# Mutating an antibody Fv against a Rhizobium BON domain protein

The starting design was an antibody Fv placed against a BON domain-containing protein from Rhizobium. Nothing here was measured: every structure and outcome was computed.

Target: MVHEPPITSGGLPEHTHIQKTKDALLETKVAGTLAATPDVHSLDIAVAAQSGVVHLSGSAPDQRQIDKAREVAQSVEGVERVVSRLAVGRMGQH

Starting design: VH: QVQLQQSDAELVKPGASVKISCKASGYIFTEHNMHWAKQKPEQGLEWIGYIFPDLGSSKYNEKFKGKATLTADKSSSTAYMQLNSLTSEDSAVYFCKRHSLRHWGQGTTLTVSS VL: DIQMTQSPASLSVSVGETVTITCRASENINNDLAWYQQKQGKSPQLLVYAAKFLADGVPSRFSGSGSGTQYSLKINSLQSEDFGSYYCQHSYNYPYTFGGGTRLEIK

In silico complex, binder last:
């Protein structure tokens, strides 16, 4: 028998699973959209989603690509807000 | 609590320009794209484009390039759409919307009358 | 441009029936699809995003499904407040085109 989590009103396990599924799909969708964007080098960008808020972390080659990543992530259906912690990567790295 | 309040209906003559406003409240205006759509009776909905207010960058449906110009004023949390060289084909209801938001702006009726 | 073909164009049904509205894209849109409801004289409202997720406050009698080029909106146990027009819209690439709409009339 699976131990039920502590529950307050509105905290059903089913609601938690649905939200985790939504967030996981949203992460995948945003990551895929970034990867498909020609002006964004997405290999060093990590995407996390929680309750429709998308967090971008890692690095990009310059500020223009950071700005483009934010704009593109905003366009994905289901995204409520984008929080960027992206930093410009080091110049000349191979 | 999130609200998109559009400017009042406009009655204008052909050849004129009009600027429709969409004032946002209840969220951080600069963190979300603002989209615009056109609806004519019997012709359905058309996507015009969006603006990202934080950067002032925009993307247009090619059909509306030259017709529509999207801008945003961060200090007043207001998005604008200017429509130029108006003809009777521009008579429609125009909506602003934010994706993921259930309710759109209330619509602004534009009537271009010769 | 991706064309969105919506069917039926109109439908008359009774309260309590189940309704399915379809939207076909001219090419794969990878579940980048929203459904909107518009009541007479009102602005559209988001019902479904990403093909299958309900927007906040939307009753569970609504559901979205599909993949690739074929998508559906289903309304179980139709209620009197469900009449109006329904539109799909893709967001896969620019421009973000709408379907032609479905007018749902309740007998």
């Amino acid at each position: 028998m699976v131990h039920e989590p502590p529950i307050t009103s509105g905290g059903l396990p089913e609601h938690t699973h649905i939200q985790k599924t939504k967030d996981a799909l949203l992460e995948t969708k945003v990551a895929g959209t970034l990867a498909a964007t020609p002006d964004v080098h997405s290999l060093d960008i990590a995407v996390a989603a929680q309750s429709g808020v998308v967090h971008l972390s890692g690095s990009a080659p310059d500020q223009r690509q950071i700005d483009k990543a934010r704009e593109v992530a905003q366009s994905v259906e289901g995204v409520e807000r984008v929080v960027s912690r992206l930093a410009v990567g080091r110049m000349g790295q191979h | 609590q999130v609200q998109l309040q559009q400017s009042d209906a406009e009655l204008v003559k052909p050849g004129a320009s009009v600027k429709i406003s969409c004032k946002a409240s209840g969220y951080i205006f600069t963190e979300h794209n603002m989209h615009w759509a056109k609806q004519k009776p019997e012709q359905g909905l058309e996507w015009i484009g969006y603006i990202f207010p934080d950067l002032g960058s925009s993307k247009y449906n090619e059909k509306f390039k030259g017709k529509a110009t999207l801008t945003a004023d961060k200090s007043s949390s207001t998005a604008y759409m200017q429509l130029n060289s108006l003809t009777s084909e521009d008579s429609a209801v125009y909506f602003c919307k934010r994706h993921s938001l259930r309710h759109w702006g209330q619509g602004t009726t534009l009537t271009v009358s010769s | 441009d991706i064309q969105m073909t919506q069917s039926p164009a109109s439908l008359s049904v009774s309260v309590g029936e189940t309704v399915t509205i379809t939207c076909r894209a001219s090419e794969n849109i990878n579940n980048d699809l929203a459904w909107y409801q518009q009541k007479q004289g009102k602005s559209p409202q988001l019902l479904v995003y990403a093909a299958k997720f309900l927007a906040d406050g939307v009753p569970s009698r609504f559901s979205g499904s599909g993949s690739g080029t074929q998508y559906s909106l289903k309304i179980n146990s139709l209620q009197s407040e469900d009449f109006g027009s329904y539109y799909c819209q893709h967001s896969y690439n620019y421009p973000y085109t709408f379907g032609g709409g479905t007018r749902l009339e309740i007998k």

Numbering runs sequentially along each chain. Antibody residues carry a VH or VL label, and unlabeled residues belong to the target.

VH CDR-H2 lay against the helix bearing D67, R70, E71 and Q74. CDR-H1 and CDR-H3 met the end of that helix and the following loop, with salt bridges from VH E31 to R81 and VH R98 to E80. On another helix, VL F53 rested against K22 and L25, and VL D32 paired with K29. Each candidate was made from, and compared with, the best design so far, called the parent.

## VH N to D at position 33

This CDR-H1 mutation was predicted to impair binding. VH N33 had packed against Q74, whereas the candidate could not be placed reliably. A negative charge near E71 may have been unwelcome.

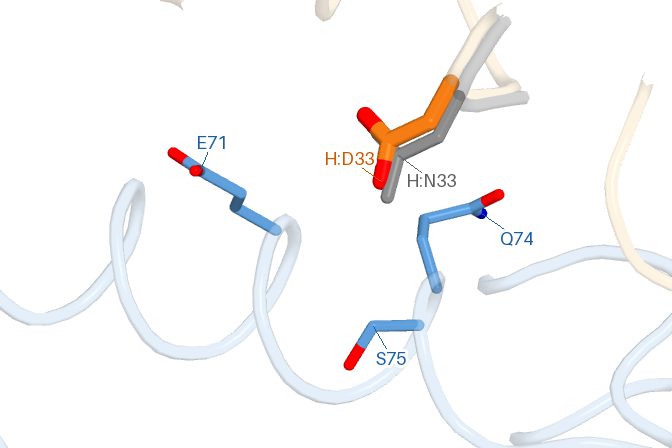
VH N to D at position 33, overlaid on the parent's pose near E71, Q74 and S75, with the old side chain gray, the new one orange and target residues blue. Here and below, any dashes link polar atoms that lie close in one sampled model; the text counts only contacts that most of the models share.

## VL S to Y at position 91

The candidate ranked worse. VL S91, in CDR-L3, had only grazed E77, and no dependable pose emerged with tyrosine, perhaps because its ring needed more room.

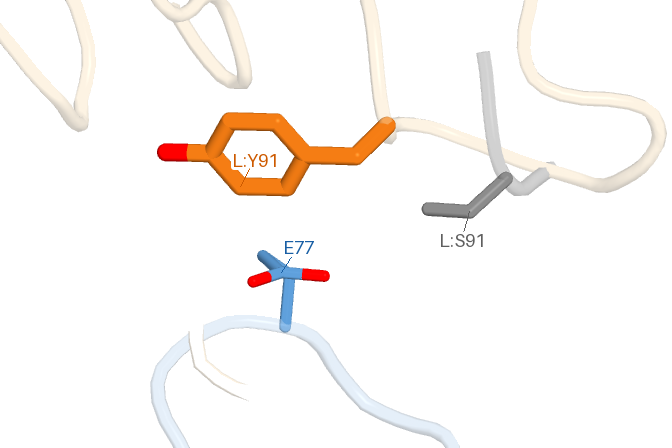
VL S to Y at position 91, beside E77.

## VH Y to F at position 50, VL N to F at position 30

Together these were computed to be unfavorable. VH Y50 had hydrogen-bonded to E71, and VL N30 had a backbone hydrogen bond with K29. The new pose was uncertain, though losing the tyrosine hydroxyl was a plausible cost.

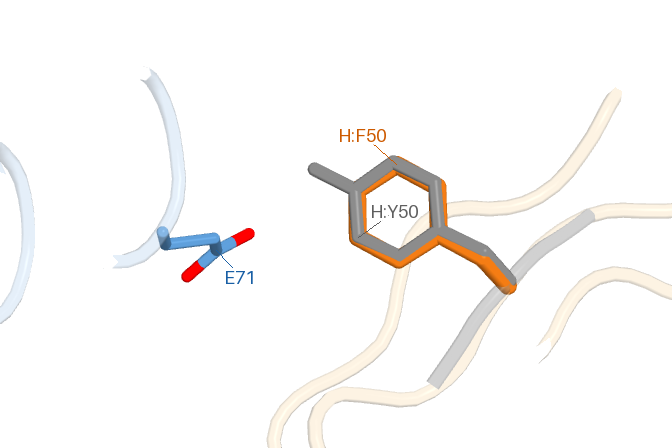
VH Y to F at position 50, overlaid on the parent's pose near E71.

## VH F to H at position 52, VH S to Y at position 100, VL A to K at position 50

This combination was predicted to destabilize the complex. VH F52 had covered R70, E71 and Q74, VH S100 had bonded to the G78 and V79 backbone, and VL A50 had brushed E77. Without a trustworthy pose, no single mutation could be blamed.

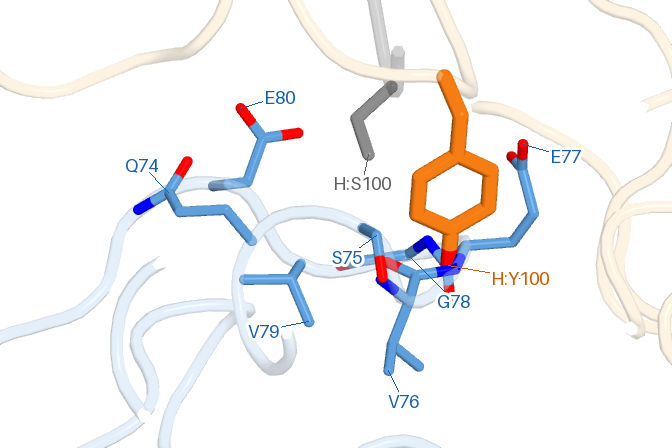
VH S to Y at position 100, overlaid on the parent's pose beside Q74 through E80.

## VL D to N at position 32, VL L to Q at position 54

Binding was predicted to diminish. VL D32 had packed and formed a salt bridge with K29, while VL L54 scarcely reached K22. Asparagine removed the charge without adding nonpolar surface, a possible cause that the unresolved pose could not confirm.

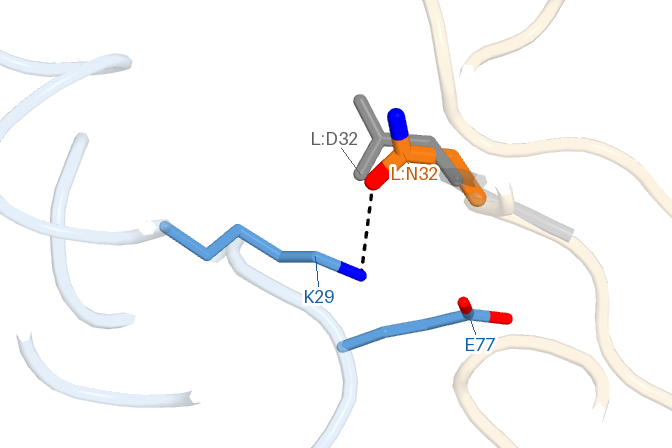
VL D to N at position 32, near K29 and E77.

## VH E to K at position 31, VH Y to R at position 50

The pair ranked worse and yielded no convincing pose. VH E31 had paired with R81, which lysine might repel, and VH Y50 had offered E71 both a ring and a hydrogen bond.

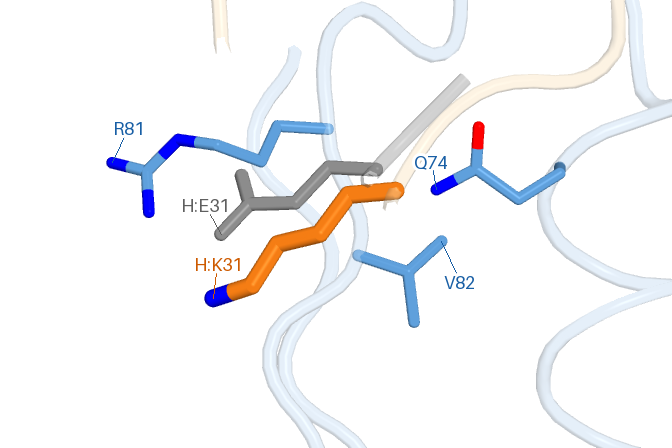
VH E to K at position 31, overlaid on the parent's pose near Q74, R81 and V82.

## VH N to L at position 33, VH H to N at position 99

These mutations were predicted to boost binding greatly, and the candidate became the parent. VH L33 extended its packing from Q74 to S75. In CDR-H3, VH N99 kept the histidine's hydrogen bond to the Q74 backbone but gave up packing on V76. A closer fit around the helix end may explain the gain, though neither mutation was tested alone.

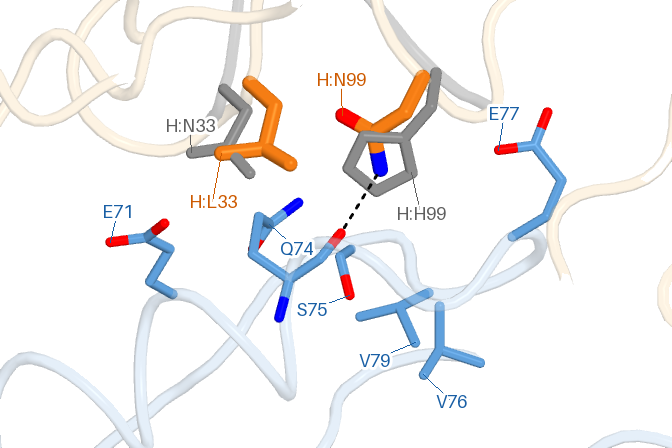
VH N to L at position 33 and H to N at position 99, near E71, Q74 through E77 and V79.

## VL Y to W at position 96

Tryptophan was predicted to stabilize the complex and was carried forward. VL Y96 had hardly reached S75, but the larger ring packed against E77, plausibly filling space beside CDR-L3. VH Y50 also gained packing on S75, while VH S100 lost its bond to the V79 backbone.

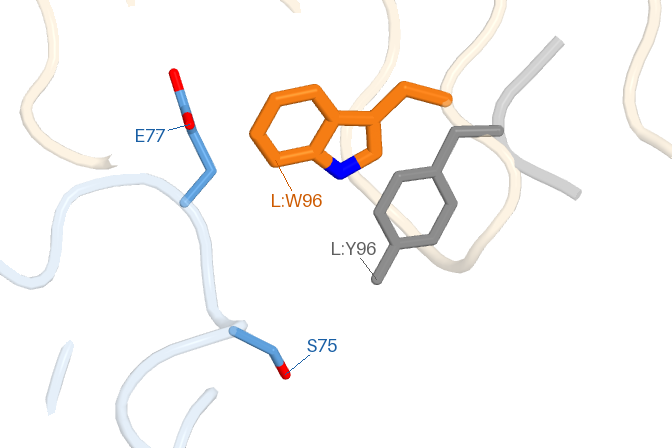
VL Y to W at position 96, beside S75 and E77.

## VH L to F at position 33, R to K at position 98 and L to F at position 101

This candidate ranked far worse, with no credible pose. In the parent, VH L33 lay against Q74 and S75, VH R98 paired with E80, and VH L101 packed on E77 and G78. The added rings may have crowded the interface, or lysine may have paired less well.

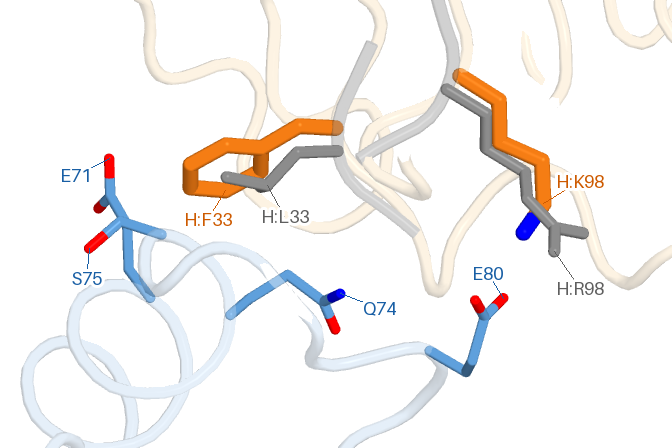
VH L to F at position 33 and R to K at position 98, near E71, Q74, S75 and E80.

## VH L to I at position 101, VL F to D at position 53

Predicted binding was essentially unchanged, so the parent stayed. VL D53 traded packing on K22 and L25 for a salt bridge with K22, while VH I101 only skimmed E77. The new charge pair may have offset the lost packing, which included that of VL Y49 and VL W96.

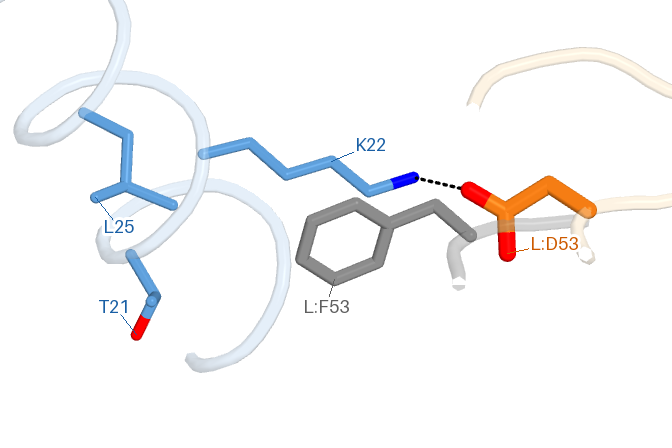
VL F to D at position 53, near T21, K22 and L25.

## VL Y to S at position 49, VL Y to H at position 92

The pair was computed to be favorable and was kept. Framework residue VL Y49 had packed and hydrogen-bonded with K22, whereas serine just brushed E77. Neither residue at VL position 92 held a steady contact. The contacts did not explain the gain.

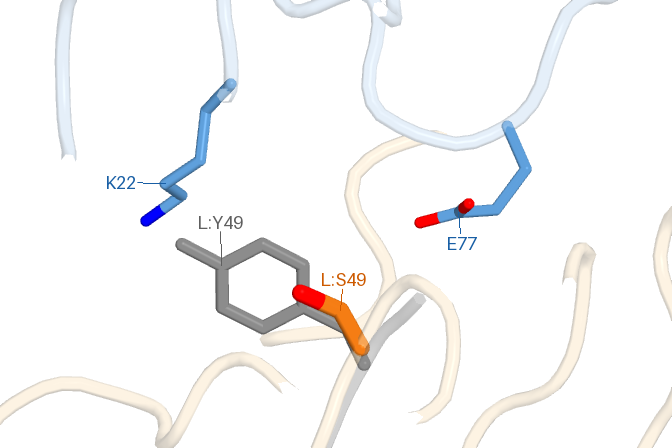
VL Y to S at position 49, near K22 and E77.

## VH L to F at position 55, VH S to T at position 57

These CDR-H2 mutations were predicted to impair binding. VH T57 preserved the hydrogen bond to E71. VH F55 kept D67 and reached R70, but VH F52 lost its packing there, suggesting that the rings competed.

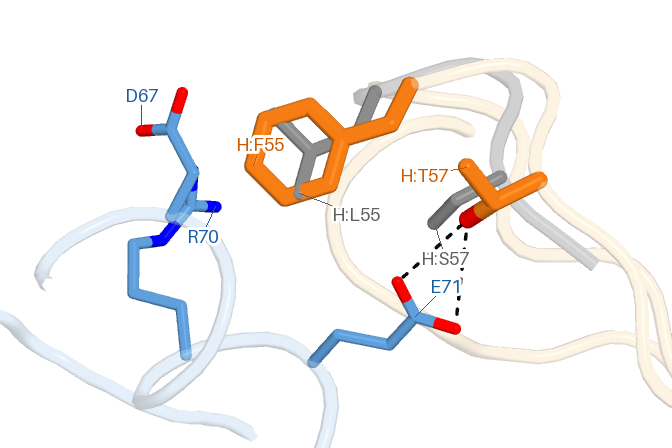
VH L to F at position 55 and S to T at position 57, near D67, R70 and E71.

## VL N to G at position 31

The candidate ranked about level with the parent and was not adopted. Neither CDR-L1 residue touched the target consistently, and losing a backbone hydrogen bond between VL S91 and K29 apparently mattered little.

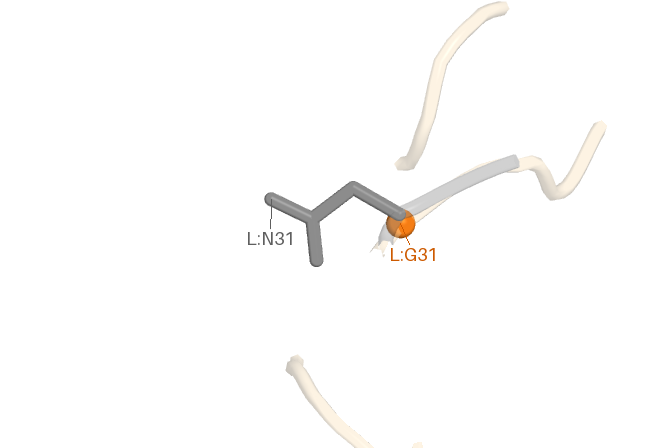
VL N to G at position 31, with no target residue close enough to draw.

## VH E to N at position 31, VH L to Y at position 33

A large drop in binding was predicted, and the pose became unreliable. VH E31 had engaged Q74 and R81, and VH L33 had packed on Q74 and S75. Like the earlier phenylalanine, tyrosine may have been too bulky, although the lost charge could also have contributed.

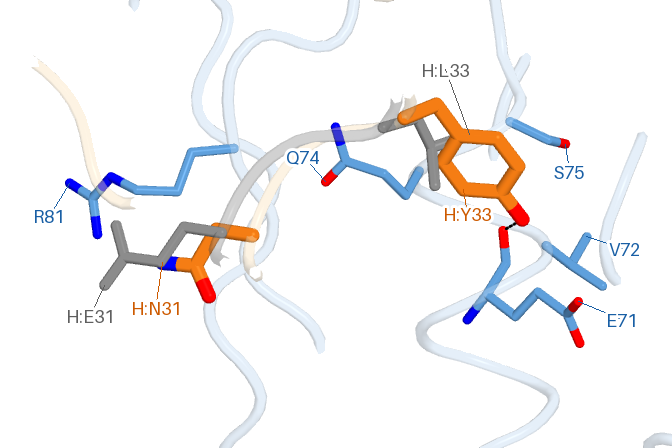
VH E to N at position 31 and L to Y at position 33, near E71, V72, Q74, S75 and R81.

## VH D to L at position 54

Leucine was computed to be unfavorable. The salt bridge from VH D54 to R70 gave way to a glancing contact, and VH F52 lost its packing on R70 and Q74. The charge pair probably helped seat CDR-H2.

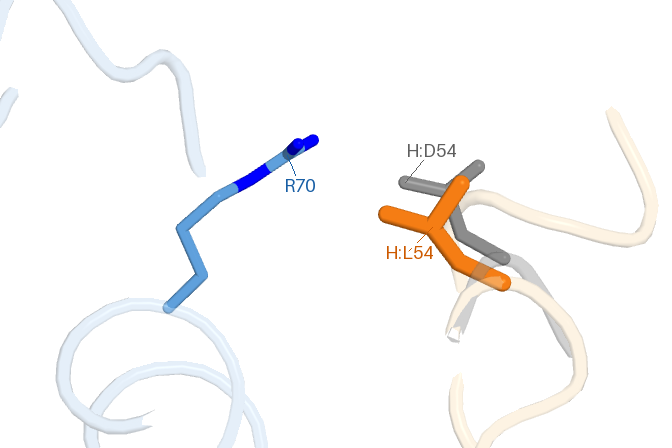
VH D to L at position 54, beside R70.

## VH L to T at position 33, VH S to N at position 100

The candidate ranked worse. VH T33 retained the packing and added a hydrogen bond to the Q74 backbone, while VH N100, like the parent's serine, met the loop only lightly. Other hydrogen bonds appeared, but VH E31 lost its Q74 bond and R81 packing, and VH F52 lost R70. Those losses may have outweighed the gains.

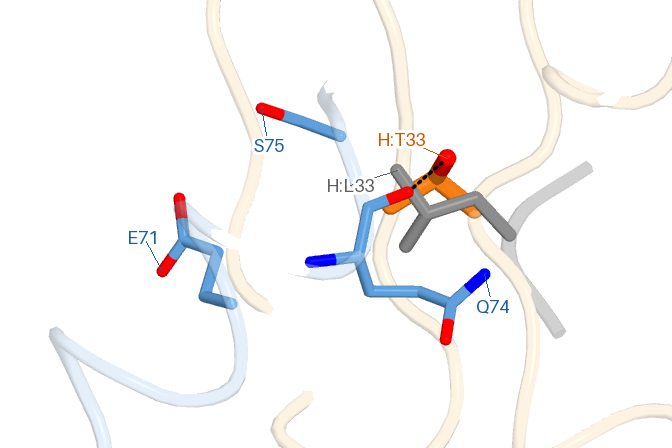
VH L to T at position 33, near E71, Q74 and S75.

## VH E to D at position 31, VH L to G at position 101, VL D to W at position 32

This combination was predicted to improve binding and became the parent. VL W32 exchanged the K29 salt bridge for packing across L25, L26, K29 and V76, and VL H92 gained hydrogen bonding to K29. VH D31 still touched Q74 and R81 without the salt bridge, and VH G101 no longer packed on E77. Covering the hydrophobic patch plausibly compensated, but no mutation was isolated.

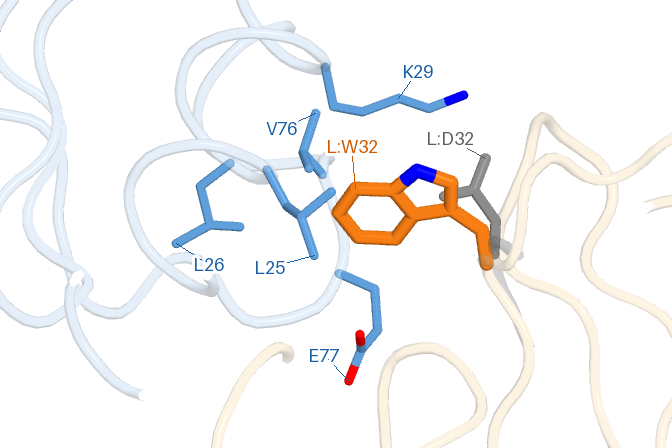
VL D to W at position 32, near L25, L26, K29, V76 and E77.

## VH F to Y at position 52

Tyrosine was computed to be roughly neutral and was not kept. Its ring held the same contacts with R70, E71 and Q74, and its hydroxyl bonded to R70, perhaps merely replacing a bond to water.

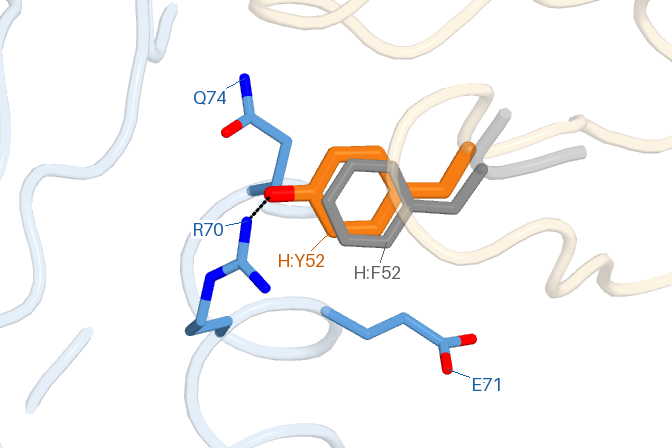
VH F to Y at position 52, against R70, E71 and Q74.

## The final design

The best design carried VH D31, L33, N99 and G101, with VL W32, S49, H92 and W96. It ranked far better than the start, and its interface was predicted with confidence.

Final design: VH: QVQLQQSDAELVKPGASVKISCKASGYIFTDHLMHWAKQKPEQGLEWIGYIFPDLGSSKYNEKFKGKATLTADKSSSTAYMQLNSLTSEDSAVYFCKRNSGRHWGQGTTLTVSS VL: DIQMTQSPASLSVSVGETVTITCRASENINNWLAWYQQKQGKSPQLLVSAAKFLADGVPSRFSGSGSGTQYSLKINSLQSEDFGSYYCQHSHNYPWTFGGGTRLEIK

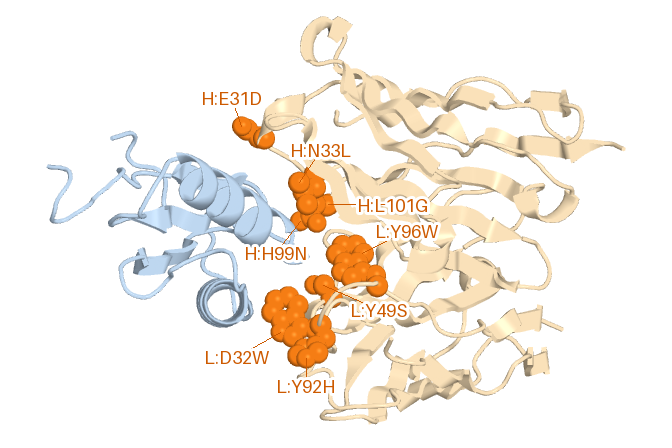
The final complex, with the target pale blue, the Fv pale orange and mutated side chains as orange spheres.

## What the predictions favored against this target

Along the D67 to S75 helix, the predictions favored an acid at VH 54 facing R70, an aromatic ring at VH 52, and tyrosine at VH 50 to bond with E71. At the helix end, leucine at VH 33 worked together with asparagine at VH 99, which bonded to the target backbone. VH R98 retained its pairing with E80, and VH 31 stayed acidic near R81.

In VL, the predictions favored tryptophan at position 96 against E77 and, alongside other mutations, at position 32 over L25, L26 and V76.

Choices to avoid were aspartate at VH 33, leucine at VH 54 and tyrosine at VL 91. Aromatic rings at VH 33 also fared badly, though always in combination. Added hydrogen bonds did not by themselves ensure better predicted binding.